A minibinder against a gammaproteobacterial S24/S26 peptidase domain

The site on this target is mostly beta strand, lined with aliphatic and aromatic side chains. Such a surface offers few polar groups to fix a partner's orientation, so a helical binder has to match its shape while shielding it from water. The target is a peptidase S24/S26A/S26B/S26C domain-containing protein from unclassified Gammaproteobacteria.

The target sequence, possibly one domain of the full protein: MLNLFQVSGVSMMPSYKPRQYVLSFASRNIKKDDVIVFKDSKNEKFIKRVSWVNNEKFKVQSDNKNYPSVILGKVLETKDIIGKVIFKF

The starting minibinder, 63 residues long: SDREVLEAIYRMFELGDAYAREVRENERATRQYYELKRKFEELGASPEDIEQFKRLLKEVLNQ

Co-folded model of the target and the binder:
Amino acid sequence: MLNLFQVSGVSMMPSYKPRQYVLSFASRNIKKDDVIVFKDSKNEKFIKRVSWVNNEKFKVQSDNKNYPSVILGKVLETKDIIGKVIFKF
Amino acid sequence: SDREVLEAIYRMFELGDAYAREVRENERATRQYYELKRKFEELGASPEDIEQFKRLLKEVLNQ
Repeated sequence: MLNLFQVSGVSMMPSYKPRQYVLSFASRNIKKDDVIVFKDSKNEKFIKRVSWVNNEKFKVQSDNKNYPSVILGKVLETKDIIGKVIFKF
Repeated sequence: SDREVLEAIYRMFELGDAYAREVRENERATRQYYELKRKFEELGASPEDIEQFKRLLKEVLNQ
């Protein structure tokens, strides 16, 4: 299952710029350094880089070094992954 | 513009490689079309996946 998203923030700069489109492929088989799209408990969507993975748990980081976020400290669950980013336009 | 690039990519997936080789108006679109085709091959994308991608592009272009 493919999904197309428009990047809305600056947290993944310089790798992904605001208003850029990305294509994701549905997969929960993630590895460190994969870029993924996932949702939180409020159904808000995020694009981040995988920093750590263990079984059904993972953590993320932002590519923008100046963008701290509460979600970067959380242990997240792979069930919330929408997909892996496979292409950017 | 980014929308012009996406529209060109959409048409290239609709009309195939012969069209893509003859269209020279947008070098970014042509480059991204072939890069994306290669990515789909690496992923083992099905014809159904390609059709879904075309639908996703059309939805963006209709906004």

All the structures and outcomes here were computed, and none was measured at the bench. Each variant carried one or more swaps in the template, meaning the best binder design up to that point.

The first variant was R28Y, in helix 3, where the arginine only grazed target F89. It was predicted to bind about as well as the template, which stayed unchanged. The tyrosine found no steady contact and binder Q32 slipped off target F89, so an extra ring near the site bought nothing here.

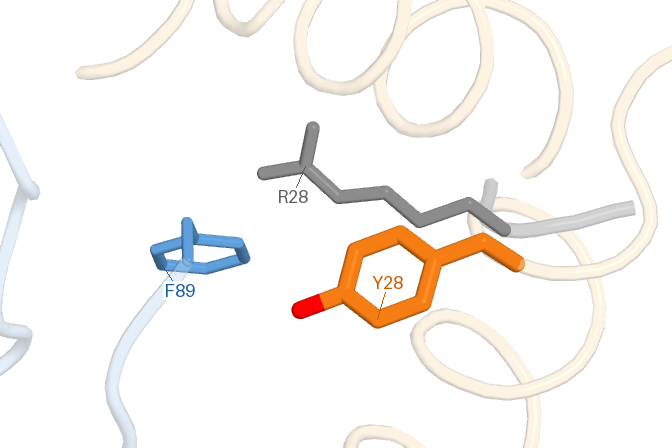
R28Y beside target F89, with the old side chain in gray, the new one in orange and the target's residues in blue. Each close-up shows one of several predicted models, with close polar atoms joined by dashes; some don't hold up in repeat predictions, and the text doesn't count them.

F53H replaced a helix 4 phenylalanine that lay against target L23 and F89. Set against the template, its predicted binding was far inferior, and the binder could not be placed reliably. Histidine is smaller and more polar, and probably sat poorly between those hydrophobic side chains.

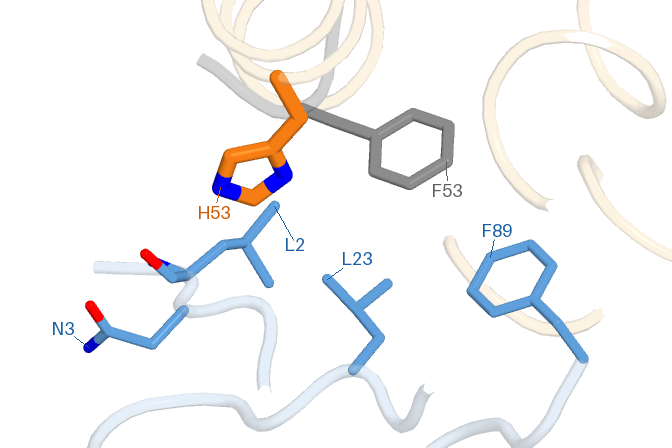
F53H laid onto the earlier design's pose, with target L2, N3, L23 and F89.

E25V changed a loop glutamate that had no lasting contact with the target. With this swap the binder was expected to bind better, and the variant became the template. The valine made no steady contact either, so the interface did not explain the gain.

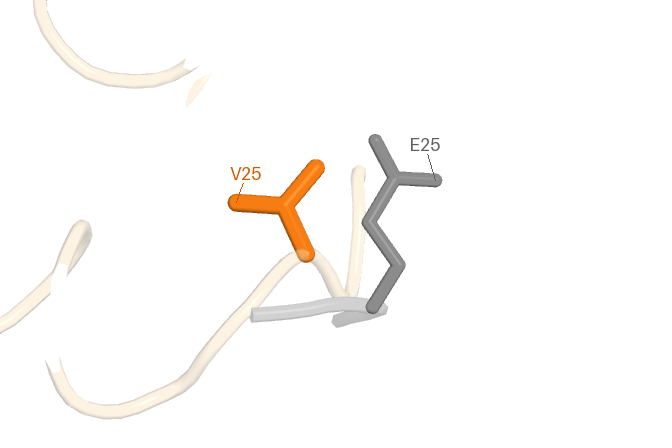
E25V, with no target residue near enough to be drawn.

L6Y/L36A altered two leucines, one in helix 1 touching target Y21 and F89, the other in helix 3 touching target F87 and F89. Computed binding strength was far lower than the template's. Binder Y6 kept both partners, but A36 reached only target F87, and binder V60 lost target L4. Shortening residue 36 may have left a cavity over target F89, though this variant alone could not separate the swaps.

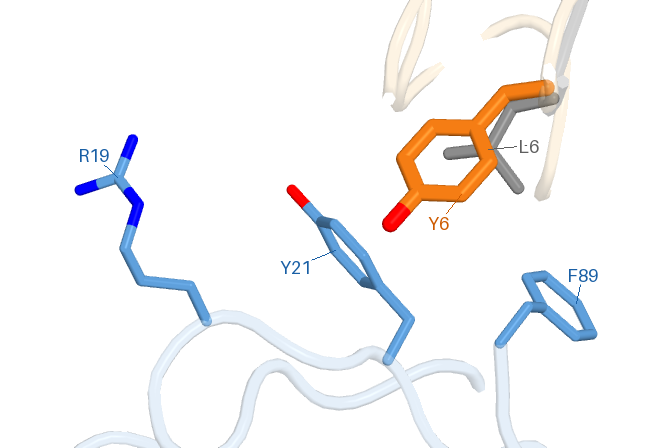
L6Y with target R19, Y21 and F89.

L6Y was then made alone, again replacing the leucine against target Y21 and F89. Against the template it was a predicted tie, and it was not kept. The tyrosine held the same partners, and binder V60 again lost target L4. Since both changes were tolerated here, L36A was the likely cause of the previous drop.

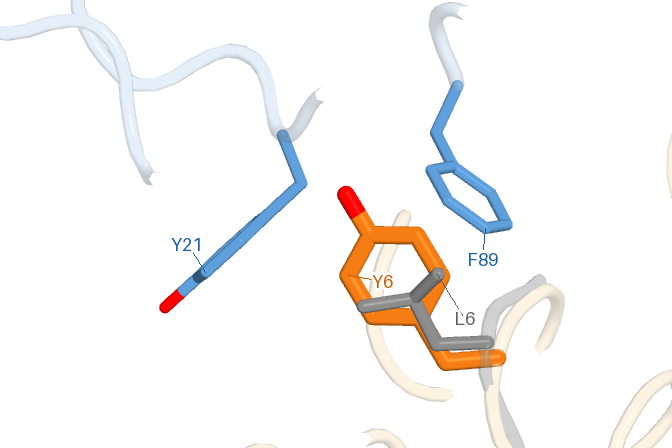
L6Y with target Y21 and F89.

I9M/L36W changed a helix 1 isoleucine resting on target F89 and the leucine spanning target F87 and F89. The modelled complex weakened greatly, leaving no dependable binding arrangement. Tryptophan may have been too bulky for the leucine's space, but the methionine could also have contributed.

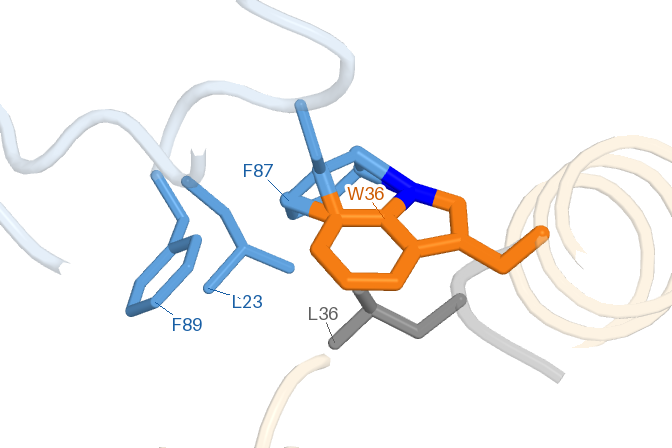
L36W with target L23, F87 and F89.

L36Y/F53T replaced two residues that shared target F89, the leucine also touching target F87 and the phenylalanine target L23. This variant was predicted to bind far worse, and its position on the target was uncertain. Both swaps brought hydroxyls into a hydrophobic patch, and threonine also gave up much of the ring's volume, so either could have been responsible.

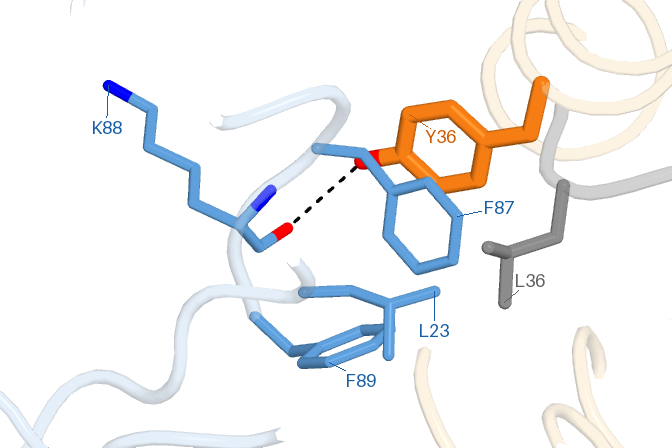
L36Y with target L23, F87, K88 and F89.

I9W/F53S enlarged the isoleucine on target F89 and shrank the phenylalanine on target L23 and F89. Its computed binding proved far inferior to the template's, again without a trustworthy placement. The swaps were not separated, but every variant lacking binder F53 had fared badly, which suggested that this ring was an anchor.

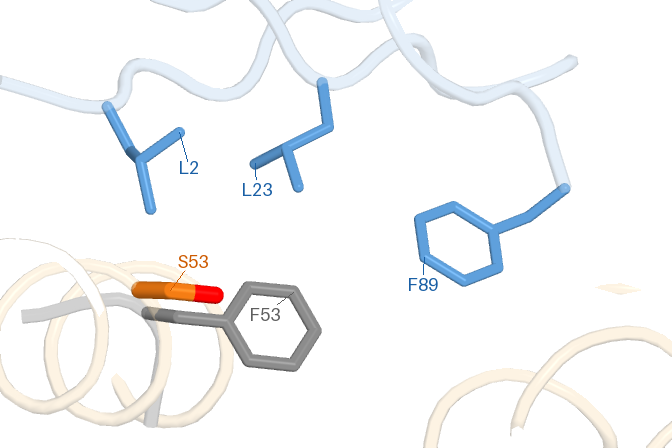
F53S with target L2, L23 and F89.

L6F/Q52N changed the leucine against target Y21 and F89, along with a helix 4 glutamine that leaned on target L2 and hydrogen-bonded to its backbone. With these swaps the binder was expected to bind better, and both joined E25V in the template. Binder F6 kept the leucine's partners, while N52 kept the hydrogen bond without the packing, and V60 lost target L4. A plain ring may suit those aromatic neighbours, or the shorter amide may be easier to hold still, but neither swap was tested alone.

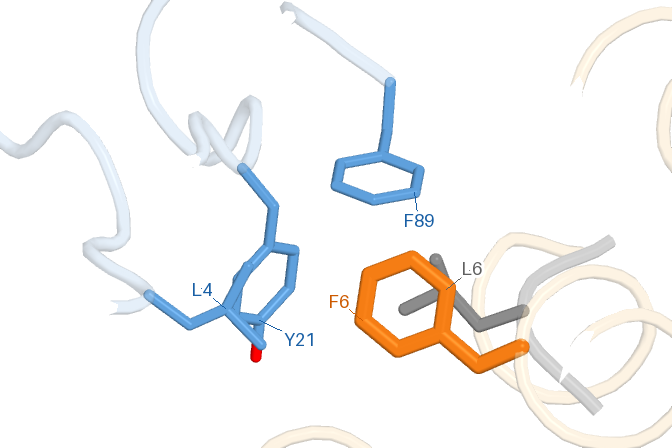
L6F with target L4, Y21 and F89.

Q32E/E35Q moved a negative charge one turn along helix 3, where Q32 touched target F87 and F89 and binder E35 touched F87. Predicted binding strength seemed level with the template's, and the pair was dropped. Both residues kept their partners, probably because their methylene groups did the packing, whichever tip carried the charge.

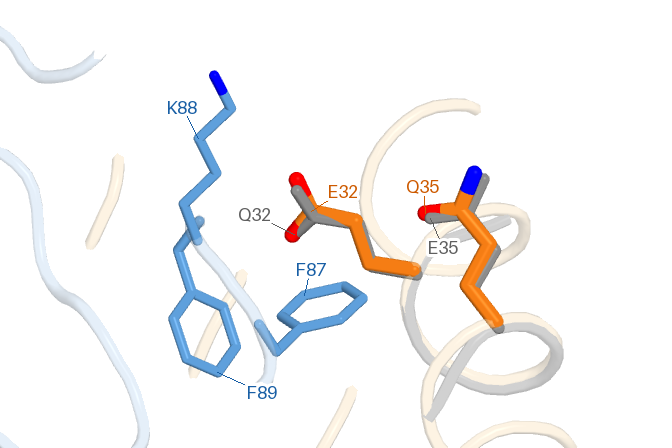
Q32E/E35Q with target F87, K88 and F89.

D2I/Q32Y/A45L replaced a helix 1 aspartate that just brushed target R19 and Y21, the glutamine on target F87 and F89, and a loop alanine with no regular contact. Against the template it was a predicted win, and all three swaps were carried forward. Binder I2 now lay on target Y21, Y32 covered target F87 and F89, and L45 reached target L2 and F25. Binder F6 also picked up target L4. The gain plausibly came from a wider hydrophobic footprint, though no single swap could be credited.

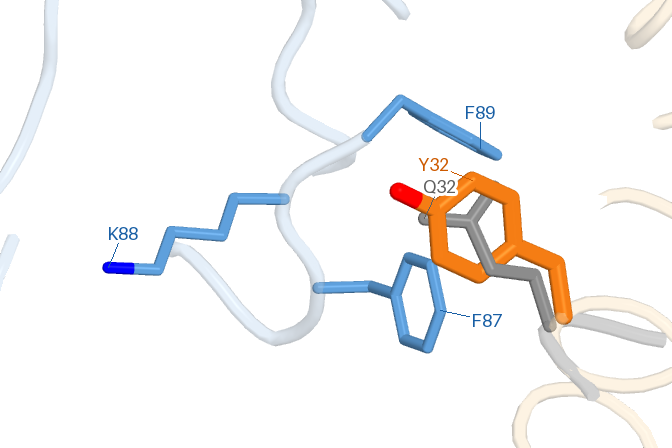
Q32Y with target F87, K88 and F89.

R28N/L36M changed the arginine skimming target F89 and the leucine on target F87 and F89. The modelled complex weakened. Binder N28 had no stable contact, and although M36 kept both rings, its surroundings shifted. Binder I2 gained target F89, K39 gained target F87, and Y32 hydrogen-bonded to the backbone of target K88. Meanwhile binder I9, Y32 and L43 lost target F89, F87 and I86, respectively. Methionine may have fitted less snugly than branched leucine, although a cost from R28N could not be excluded.

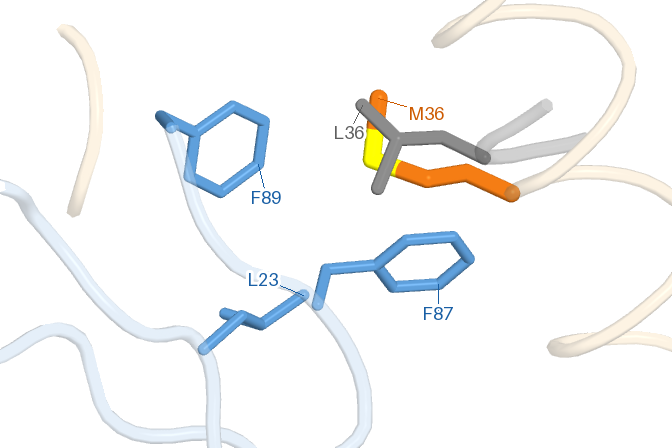
L36M with target L23, F87 and F89.

Y32K/L36G replaced two helix 3 residues that each touched target F87 and F89. The variant was predicted to bind far worse, and no convincing complex emerged. Glycine removes the side chain and tends to destabilize helices, while lysine put a charge where a ring had been, so the pair probably uncovered both target phenylalanines.

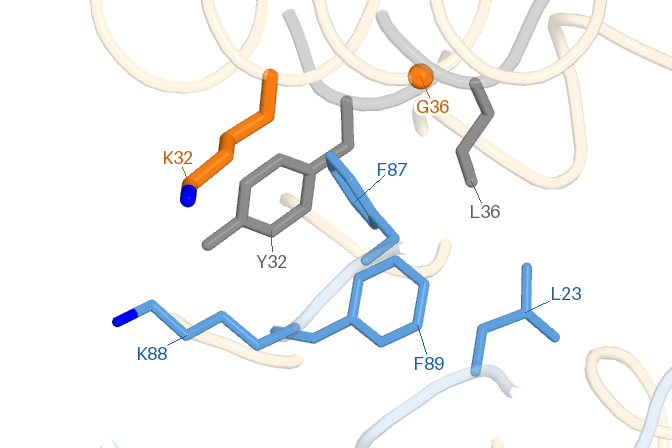
Y32K/L36G with target L23, F87, K88 and F89.

Y32F/E35Y/L45K changed the tyrosine on target F87 and F89, the glutamate on target F87, and the loop leucine on target L2 and F25. Compared with the template, its computed binding was far poorer. The new rings kept their predecessors' partners, but binder K45 held only target F25. A charge at that hydrophobic edge was a plausible cause, though the helix 3 swaps may have shared the blame.

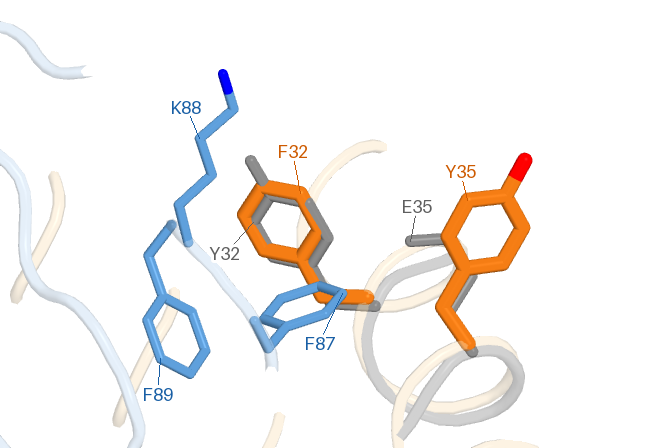
Y32F/E35Y with target F87, K88 and F89.

E7R/M12A/E14D altered three helix 1 residues, none in steady contact with the target. With these swaps the binder was expected to bind about equally well, and the template stood. The new side chains also stayed out of the interface, presumably why even a charge reversal was tolerated.

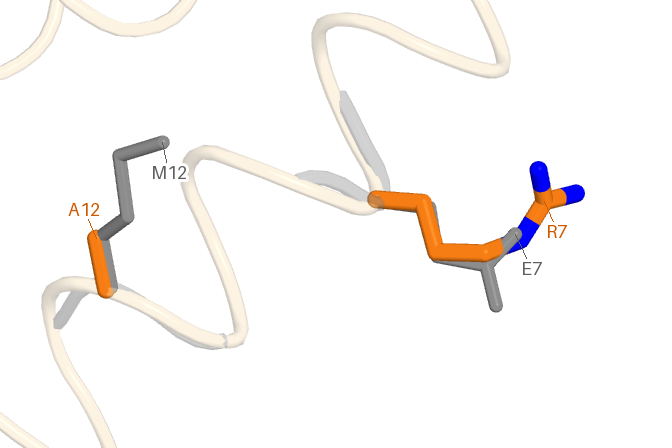
E7R/M12A, with no target residue near enough to be drawn.

E7R/M12A/V60E combined two of those noncontacting positions with the helix 4 valine on target Y21. Predicted binding strength seemed level with the template's, and the swaps were not kept. Binder R7 and A12 still made no steady contact, while E60 lay against target L4 and Y21 and hydrogen-bonded to the latter. The cost of taking water from the carboxylate may have cancelled the benefit.

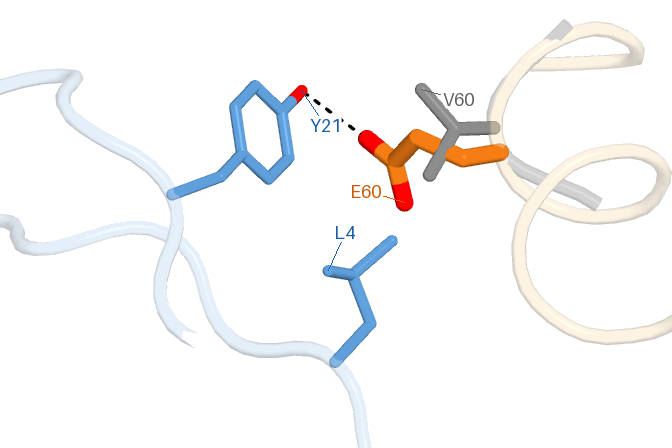
V60E with target L4 and Y21.

The best design overall carried D2I/L6F/E25V/Q32Y/A45L/Q52N. Its interface was modelled with confidence, and it was predicted to bind far better than the starting design.

Its sequence: SIREVFEAIYRMFELGDAYAREVRVNERATRYYYELKRKFEELGLSPEDIENFKRLLKEVLNQ

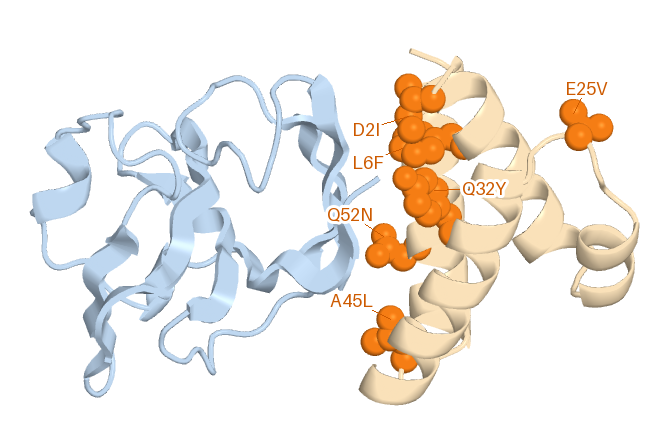
The whole final complex, with the target in pale blue, the binder in pale orange and the side chains that differ from the start as orange spheres.

The predictions favored a binder that surrounded target F89 and covered neighbouring L23 and F87 with well-fitted hydrophobic side chains. At the centre that meant leucine at binder position 36 and phenylalanine at 53, supported by isoleucine at 9. Every variant that changed 36 or 53 lost ground, although most carried another swap too. Binder K39, F40, L43 and L56 also lined the interface but were never varied.

Around that centre, the favored binder had phenylalanine at 6 and isoleucine at 2 against target Y21, tyrosine at 32 over target F87 and F89, leucine at 45 on target L2 and F25, and an amide at 52 bonded to the backbone of target L2. Those swaps were favored in groups, whereas valine at binder position 25 helped on its own for no visible reason. Rearranging peripheral charges or adding a hydrogen bond from position 60 brought no predicted gain. The predictions argued against cavities, extra bulk or polar groups at the centre and, less certainly, against a charge at binder position 45.